Swapping side chains on a minibinder for an HTH cro/C1-type domain-containing protein

The binder covered a surface of its target, an HTH cro/C1-type domain-containing protein, made of two exposed strand edges, a largely hydrophobic helix face and the neighboring loops. Every structure and every effect on binding described here was computed, and none was measured.

Target sequence: MKTPWNELAKARMKQIGLTQDKLAEALGKTQGAIGHWLNGRREPSIEDIAAIMKQLGLKELVLSSDGMVDYPSDDLANVSNPRPHTEVRRFPLISWVSAGNWCEAVEPYQLQEVEVWPETTSHASERSFWLTVRGDSMTAPSGLSIPEGMQILVDPAIEATSGRLVVAKLDSENEATFKKYIVDAGQKYLKPLNPSYHMIPIDGNCRIIGVVIEAKWQGL

Starting binder: QAVELEFSFNKPSFTFNAEDYGGLTITFEFPGVTLTLKFPDDDDGDDDEPKWSLRLRFNDDDDDDQ

Structure prediction before any mutation:
Amino acid sequence: MKTPWNELAKARMKQIGLTQDKLAEALGKTQGAIGHWLNGRREPSIEDIAAIMKQLGLKELVLSSDGMVDYPSDDLANVSNPRPHTEVRRFPLISWVSAGNWCEAVEPYQLQEVEVWPETTSHASERSFWLTVRGDSMTAPSGLSIPEGMQILVDPAIEATSGRLVVAKLDSENEATFKKYIVDAGQKYLKPLNPSYHMIPIDGNCRIIGVVIEAKWQGL
Amino acid sequence: QAVELEFSFNKPSFTFNAEDYGGLTITFEFPGVTLTLKFPDDDDGDDDEPKWSLRLRFNDDDDDDQ
Repeated sequence: MKTPWNELAKARMKQIGLTQDKLAEALGKTQGAIGHWLNGRREPSIEDIAAIMKQLGLKELVLSSDGMVDYPSDDLANVSNPRPHTEVRRFPLISWVSAGNWCEAVEPYQLQEVEVWPETTSHASERSFWLTVRGDSMTAPSGLSIPEGMQILVDPAIEATSGRLVVAKLDSENEATFKKYIVDAGQKYLKPLNPSYHMIPIDGNCRIIGVVIEAKWQGL
Repeated sequence: QAVELEFSFNKPSFTFNAEDYGGLTITFEFPGVTLTLKFPDDDDGDDDEPKWSLRLRFNDDDDDDQ
């Protein structure tokens, strides 16, 4: 059973006794506009959904592909599991040239000029690092698209498997490159997500630097 | 099975196939809300595990971490 955001919102409104008229007043919208959103006739922006959920007193919402929807319960945080995202770690934002020379041994001078250390709550190994995506080779018209300007977190301790996104160093290039790693019938490839670019066969001309475990966009 | 995220700040839309992107986290940080899209990478255990989850956290991280 699907539980889309609008049905969750209506259920929460019923739970706290909030009418559509009062929700519309709180958001500076007409009752008709709110009604269209809540009845699924018009899709609001993510910013509008956030404003609605904030008025409903929700700090967090989890949507799952199986149709499950969760929001914080007042009284049942009695599981002793720590919340992974409460621990924030920082890793250096480096250049594509530096990524191409990234080694297992930490060299102090490799880090001394790094000014930016983006944060993550991901479980990443100690030698992980960030890169800013350049160019459009991983920009796709459909499916996964990691456009220029996103930051990617690369973990060198994870072994690449087929389908993972990787940062790799080709022997012929000075800079590392960001591609999808593919194994098909024993043959290995670096595949751009942009179909305008060519796949690169791997046959000993390449070193996998690490596996991409996070892509982050910071909106202002 | 596609996940599409559209933002009014002229951000690109994203469409994902969960089976192709296991082990990837995608994070969007905006003023007042953080969106975290996770694709589970574990095929070895649990057919009940969802193919993706999207977490919206309002008022972001500065409440809890010091």

At the outset, the binder's third strand paired with the target backbone from Ile213 to Gly219, and its fifth strand paired with the stretch from Lys59 to Leu63. Each mutant was made from, and compared with, the best design at that point, which I call the template.

F28L likely made the binder neither tighter nor looser than the template. Binder Phe28, on the third strand, lay against target Trp217, which the smaller leucine only grazed. The ring contact seemed dispensable, but giving it up gained nothing, and the template was unchanged.

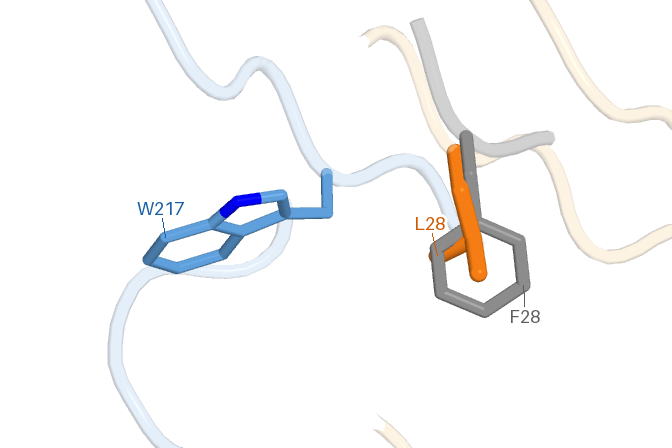
F28L beside target Trp217, with the old side chain in gray, the new one in orange and the target residue in blue. Dashes in these pictures mark polar contacts in a single prediction; some don't hold up in repeat predictions, and the text doesn't count them.

In the model, D63E appeared to leave the binder no better or worse at binding. Neither acid made a lasting target contact from this position in the binder's tail. Elsewhere, binder Tyr21 lost its hydrogen bond to the backbone of target Leu144 at no evident cost. The swap was dropped.

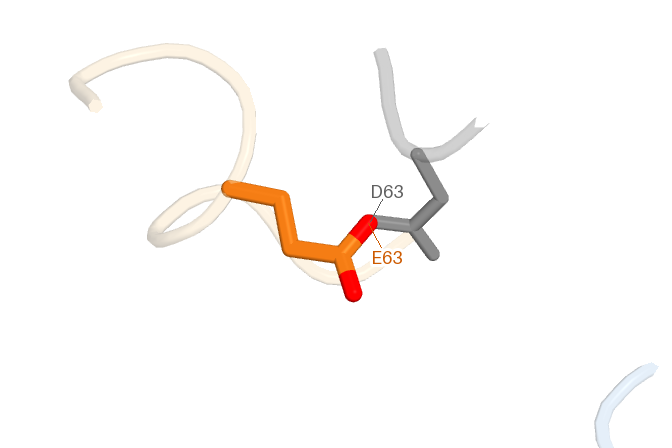
D63E, with the old binder laid onto the new pose and no target residue near enough to draw.

D65S was expected to make no difference to binding. Serine removed a charge farther along the tail, but like the aspartate it had no steady partner. Binder Leu56 gained contact with target Leu63, the same Tyr21 hydrogen bond disappeared, and the template stood.

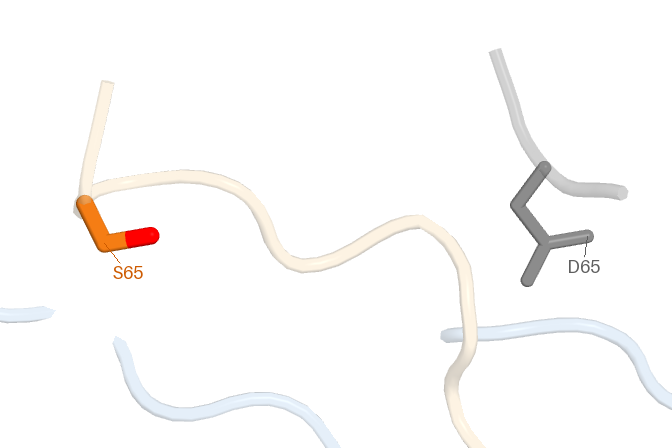
D65S, with the old binder superposed on the new pose and no target residue within drawing range.

P12R likely made for a tighter binder. Pro12, on the binder's second strand, had brushed target Pro147, whereas the arginine brushed target Leu220, and the pose shifted. Binder Phe9 now met target Ala50, the backbone of binder Asn10 hydrogen-bonded to target Glu47, and binder Phe28 reached target Leu220. In exchange, the binder lost the hydrogen bonds from its Tyr21 to Leu144 and its Glu29 to Gln218, along with the packing of its Leu54 against Leu63.

Since the arginine touched so little, I suspect the benefit came from removing proline, which lacks an amide hydrogen and fits poorly in a strand. No other residue was tried there to test that reading. This mutant became the template.

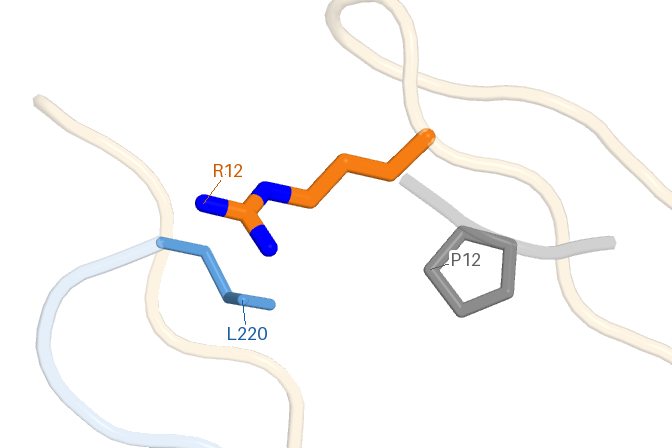
P12R near target Leu220, with the old binder laid onto the new pose.

N10K appeared to leave modelled binding where it was. This binder loop residue bonded to target Glu47 through its backbone, which lysine did equally well, and the added positive charge formed no salt bridge. Binder Asp20 picked up a contact with target Gly143, but the swap was not kept.

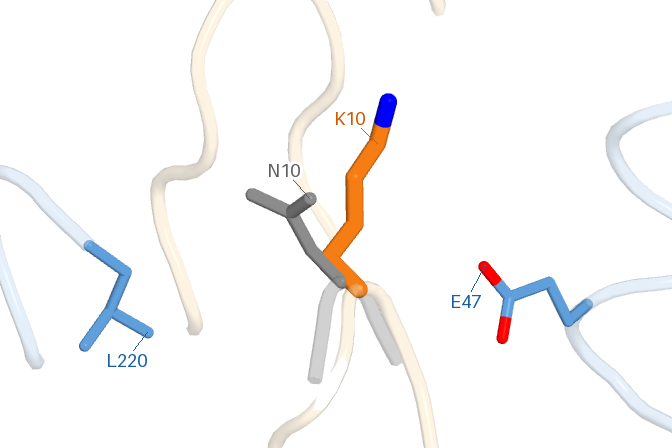
N10K with target Glu47 and Leu220.

Adding W52G was predicted to make binding far weaker. Trp52, in the loop before the binder's fifth strand, rested on target Ser64 and Ser65. Glycine preserved the backbone hydrogen bonds to Ser65 but offered nothing in place of the indole. The pose shifted, binder Lys51 lost its bond to target Ser65, binder Phe9 left target Ala50, and binder Leu54 traded target Ile46 for Leu63. Lost packing and a more flexible loop probably both contributed. The template kept its tryptophan.

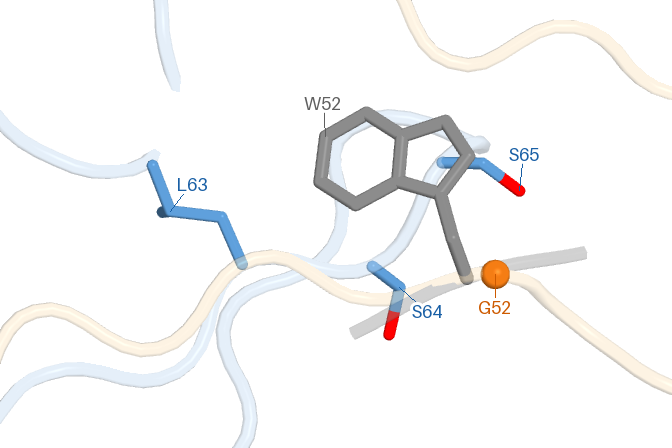
W52G with target Leu63, Ser64 and Ser65.

Y21L likely left the binder about as tight as the template. In the template's pose, this loop tyrosine leaned on target Leu144 and hydrogen-bonded to the backbone of target Gly143. Leucine retained only the hydrophobic contact, suggesting that the hydrogen bond was worth little. Binder Arg57 also came away from target Glu60. The swap was set aside.

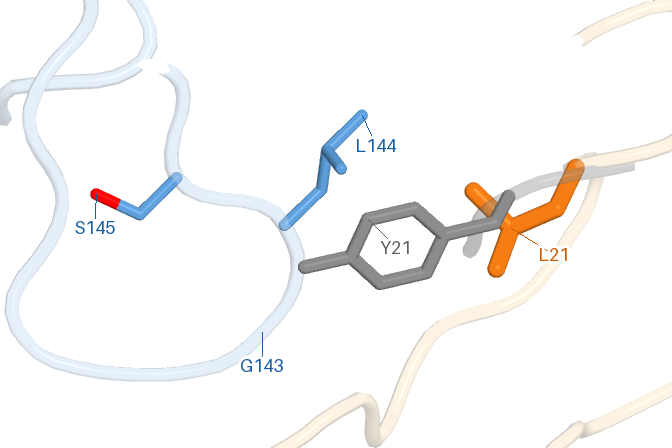
Y21L with target Gly143, Leu144 and Ser145.

In the model, F14I appeared to leave the binder worse at binding. Phe14, on the binder's second strand, lightly touched target Trp217 and Leu220, and isoleucine kept only the glancing contact with Leu220. A shorter, branched side chain may have filled this hydrophobic space less well, though such faint contacts are a thin explanation. Phe14 stayed.

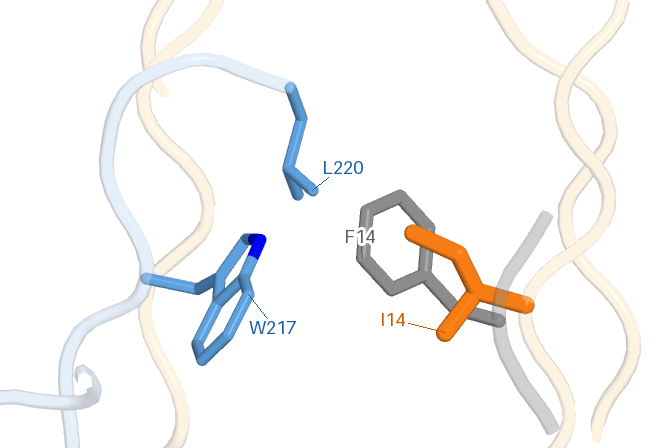
F14I with target Trp217 and Leu220.

F7W was expected to weaken binding greatly. Phe7, on the binder's first strand, sat against Ile46 of the target helix, while tryptophan lay against the charged Glu47 instead. The contacts that binder Phe9, Asn10 and Phe28 had gained with P12R all vanished, and new ones from binder Glu29 and Phe30 to the target's Gln218–Gly219 segment did not compensate. The indole was probably too bulky for the place beside Ile46, and the mutant was discarded.

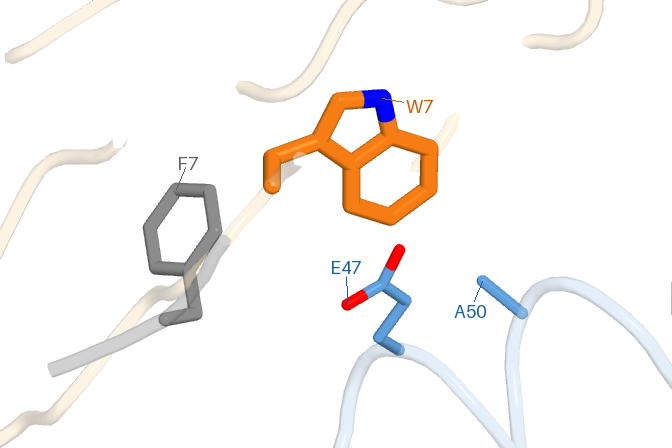
F7W with target Glu47 and Ala50, the old binder overlaid on the new pose.

F28L, now made on the template carrying P12R, likely gave a tighter binder. Leucine nestled against target Trp217 and Leu220, the same partners the phenylalanine had. Binder Asp20 gained contact with target Gly143 and binder Arg55 hydrogen-bonded to target Thr121, while the backbone of binder Gly23 lost its bond to target Arg164.

The same swap had been neutral in the starting design, so its benefit depended on P12R. My inference is that the shifted pose brought these two target side chains within reach of a leucine, which then fitted them better than a rigid ring. P12R+F28L became the template.

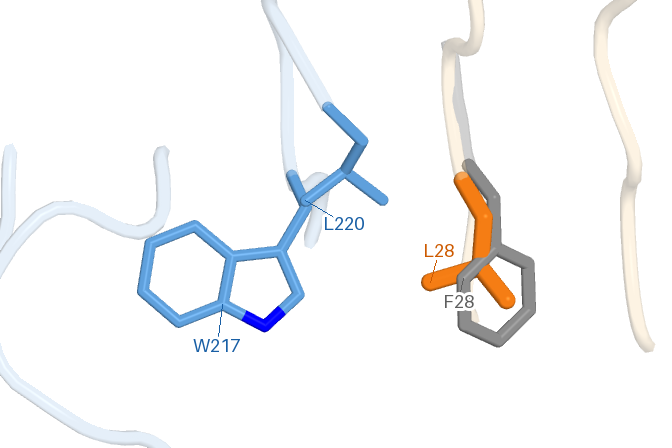
F28L with target Trp217 and Leu220.

On this template, N10K appeared neither to help nor to harm computed binding. The backbone hydrogen bond to target Glu47 again survived, and no other contact changed. Asparagine was retained.

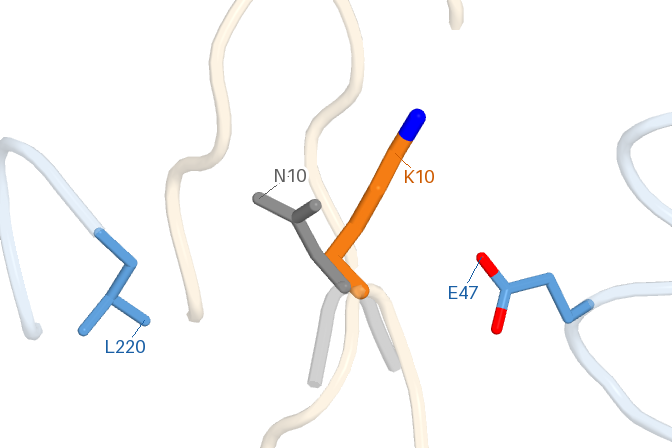
N10K alongside target Glu47 and Leu220.

Adding D20E was predicted to leave binding much the same. Binder Asp20 lay loop against loop with target Gly143 and Leu144, and the longer glutamate held only Gly143. Binder Gln1 met target Asp66 and binder Asp60 formed a salt bridge with target Lys59, while binder Arg57 left target Glu60. These changes brought no net benefit, and the swap was dropped.

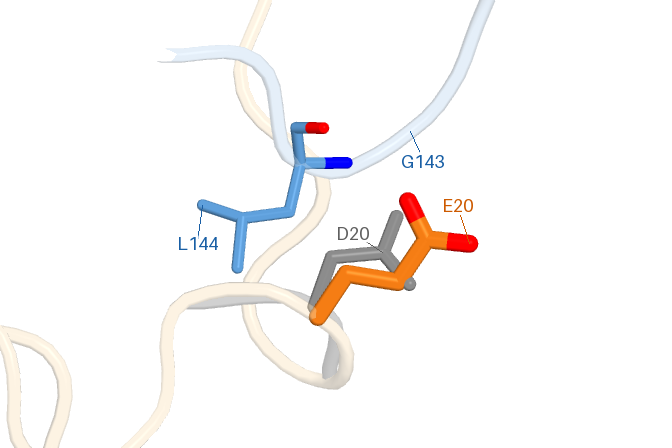
D20E with target Gly143 and Leu144.

F7W, repeated on the P12R+F28L template, likely made the binder far looser. This time tryptophan gave up target Ile46 without finding any stable partner. Binder Phe9 again lost target Ala50, and binder Asp20 came off target Gly143 and Leu144. Fresh packing by binder Leu24, Leu35 and Phe58 did not rescue it. Losing the same helix contacts in both backgrounds strengthened the case for a size limit, and Phe7 remained.

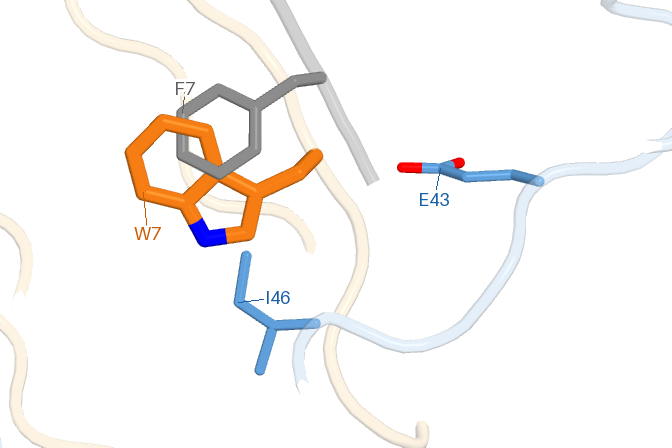
F7W with target Glu43 and Ile46.

In the model, K11G appeared to bind no better or worse than the template. Neither lysine nor glycine engaged the target consistently from this binder loop, which may be why glycine was tolerated here when it was costly in place of Trp52. The swap was not carried forward.

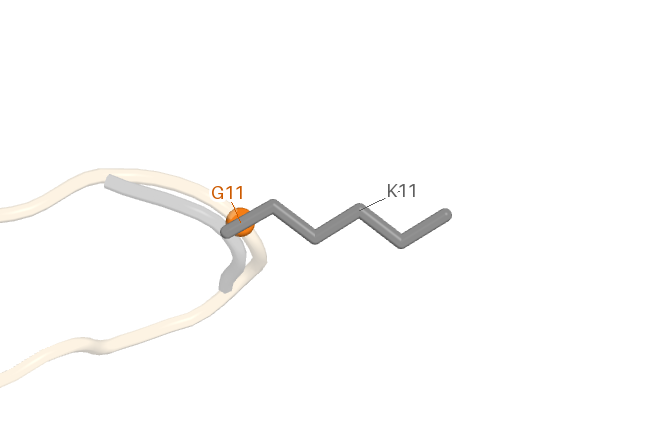
K11G, with no target residue close enough to be shown.

D20T was expected to make binding no different. Threonine only skimmed target Gly143 and Leu144, where the binder's aspartate had lain more closely. Together with D20E, this suggested that neither the charge nor snug packing mattered much at this position. The template was left as it was.

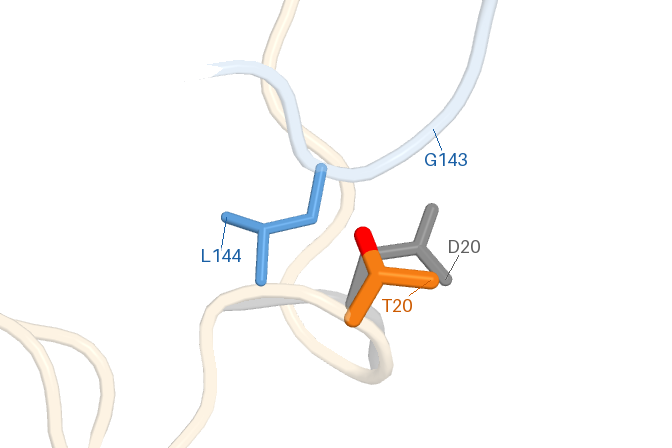
D20T with target Gly143 and Leu144.

The best design overall was P12R+F28L, which was predicted to bind far better than the starting binder and had a confidently modelled interface.

Final binder: QAVELEFSFNKRSFTFNAEDYGGLTITLEFPGVTLTLKFPDDDDGDDDEPKWSLRLRFNDDDDDDQ

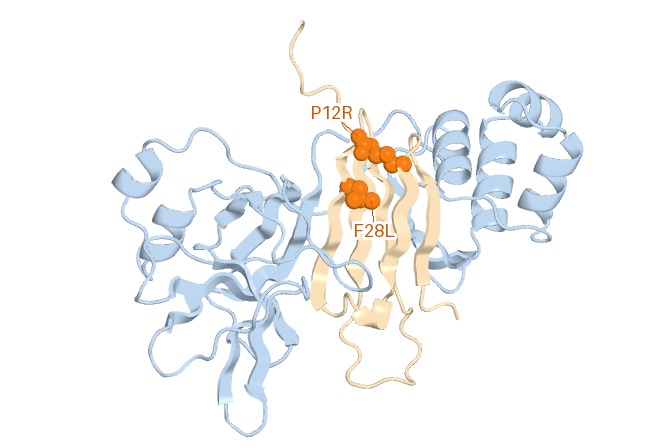
The whole final complex, with the target in pale blue, the binder in pale orange and the side chains changed by P12R+F28L as orange spheres.

The predictions favored a binder that paired with both of the target's strand edges. Binder Thr25, Thr27 and Glu29 made backbone hydrogen bonds along target Ile213 to Leu220, with Thr27 also bonding to target Glu214 and Glu29 forming a salt bridge with target Lys216. Binder Trp52, Leu54, Leu56 and Phe58 followed the target backbone from Ser65 to Lys59, and the last three laid hydrophobic side chains on the helix. Between them, binder Arg55 paired with target Glu60. Of these positions only Trp52 was swapped, so the roles of the others rest on the modelled structure alone.

Among the side chains tested, the predictions favored phenylalanine at binder position 7 against target Ile46, and tryptophan at 52 over target Ser64 and Ser65. Around target Trp217 and Leu220, they preferred phenylalanine at binder position 14, arginine over proline at 12 and, once that arginine was present, leucine at 28. Binder positions 10, 11, 20, 21, 63 and 65 were indifferent to the swaps tried. The changes to avoid, by these predictions, were enlarging the ring at 7, replacing the ring at 14 with isoleucine and stripping the side chain from 52.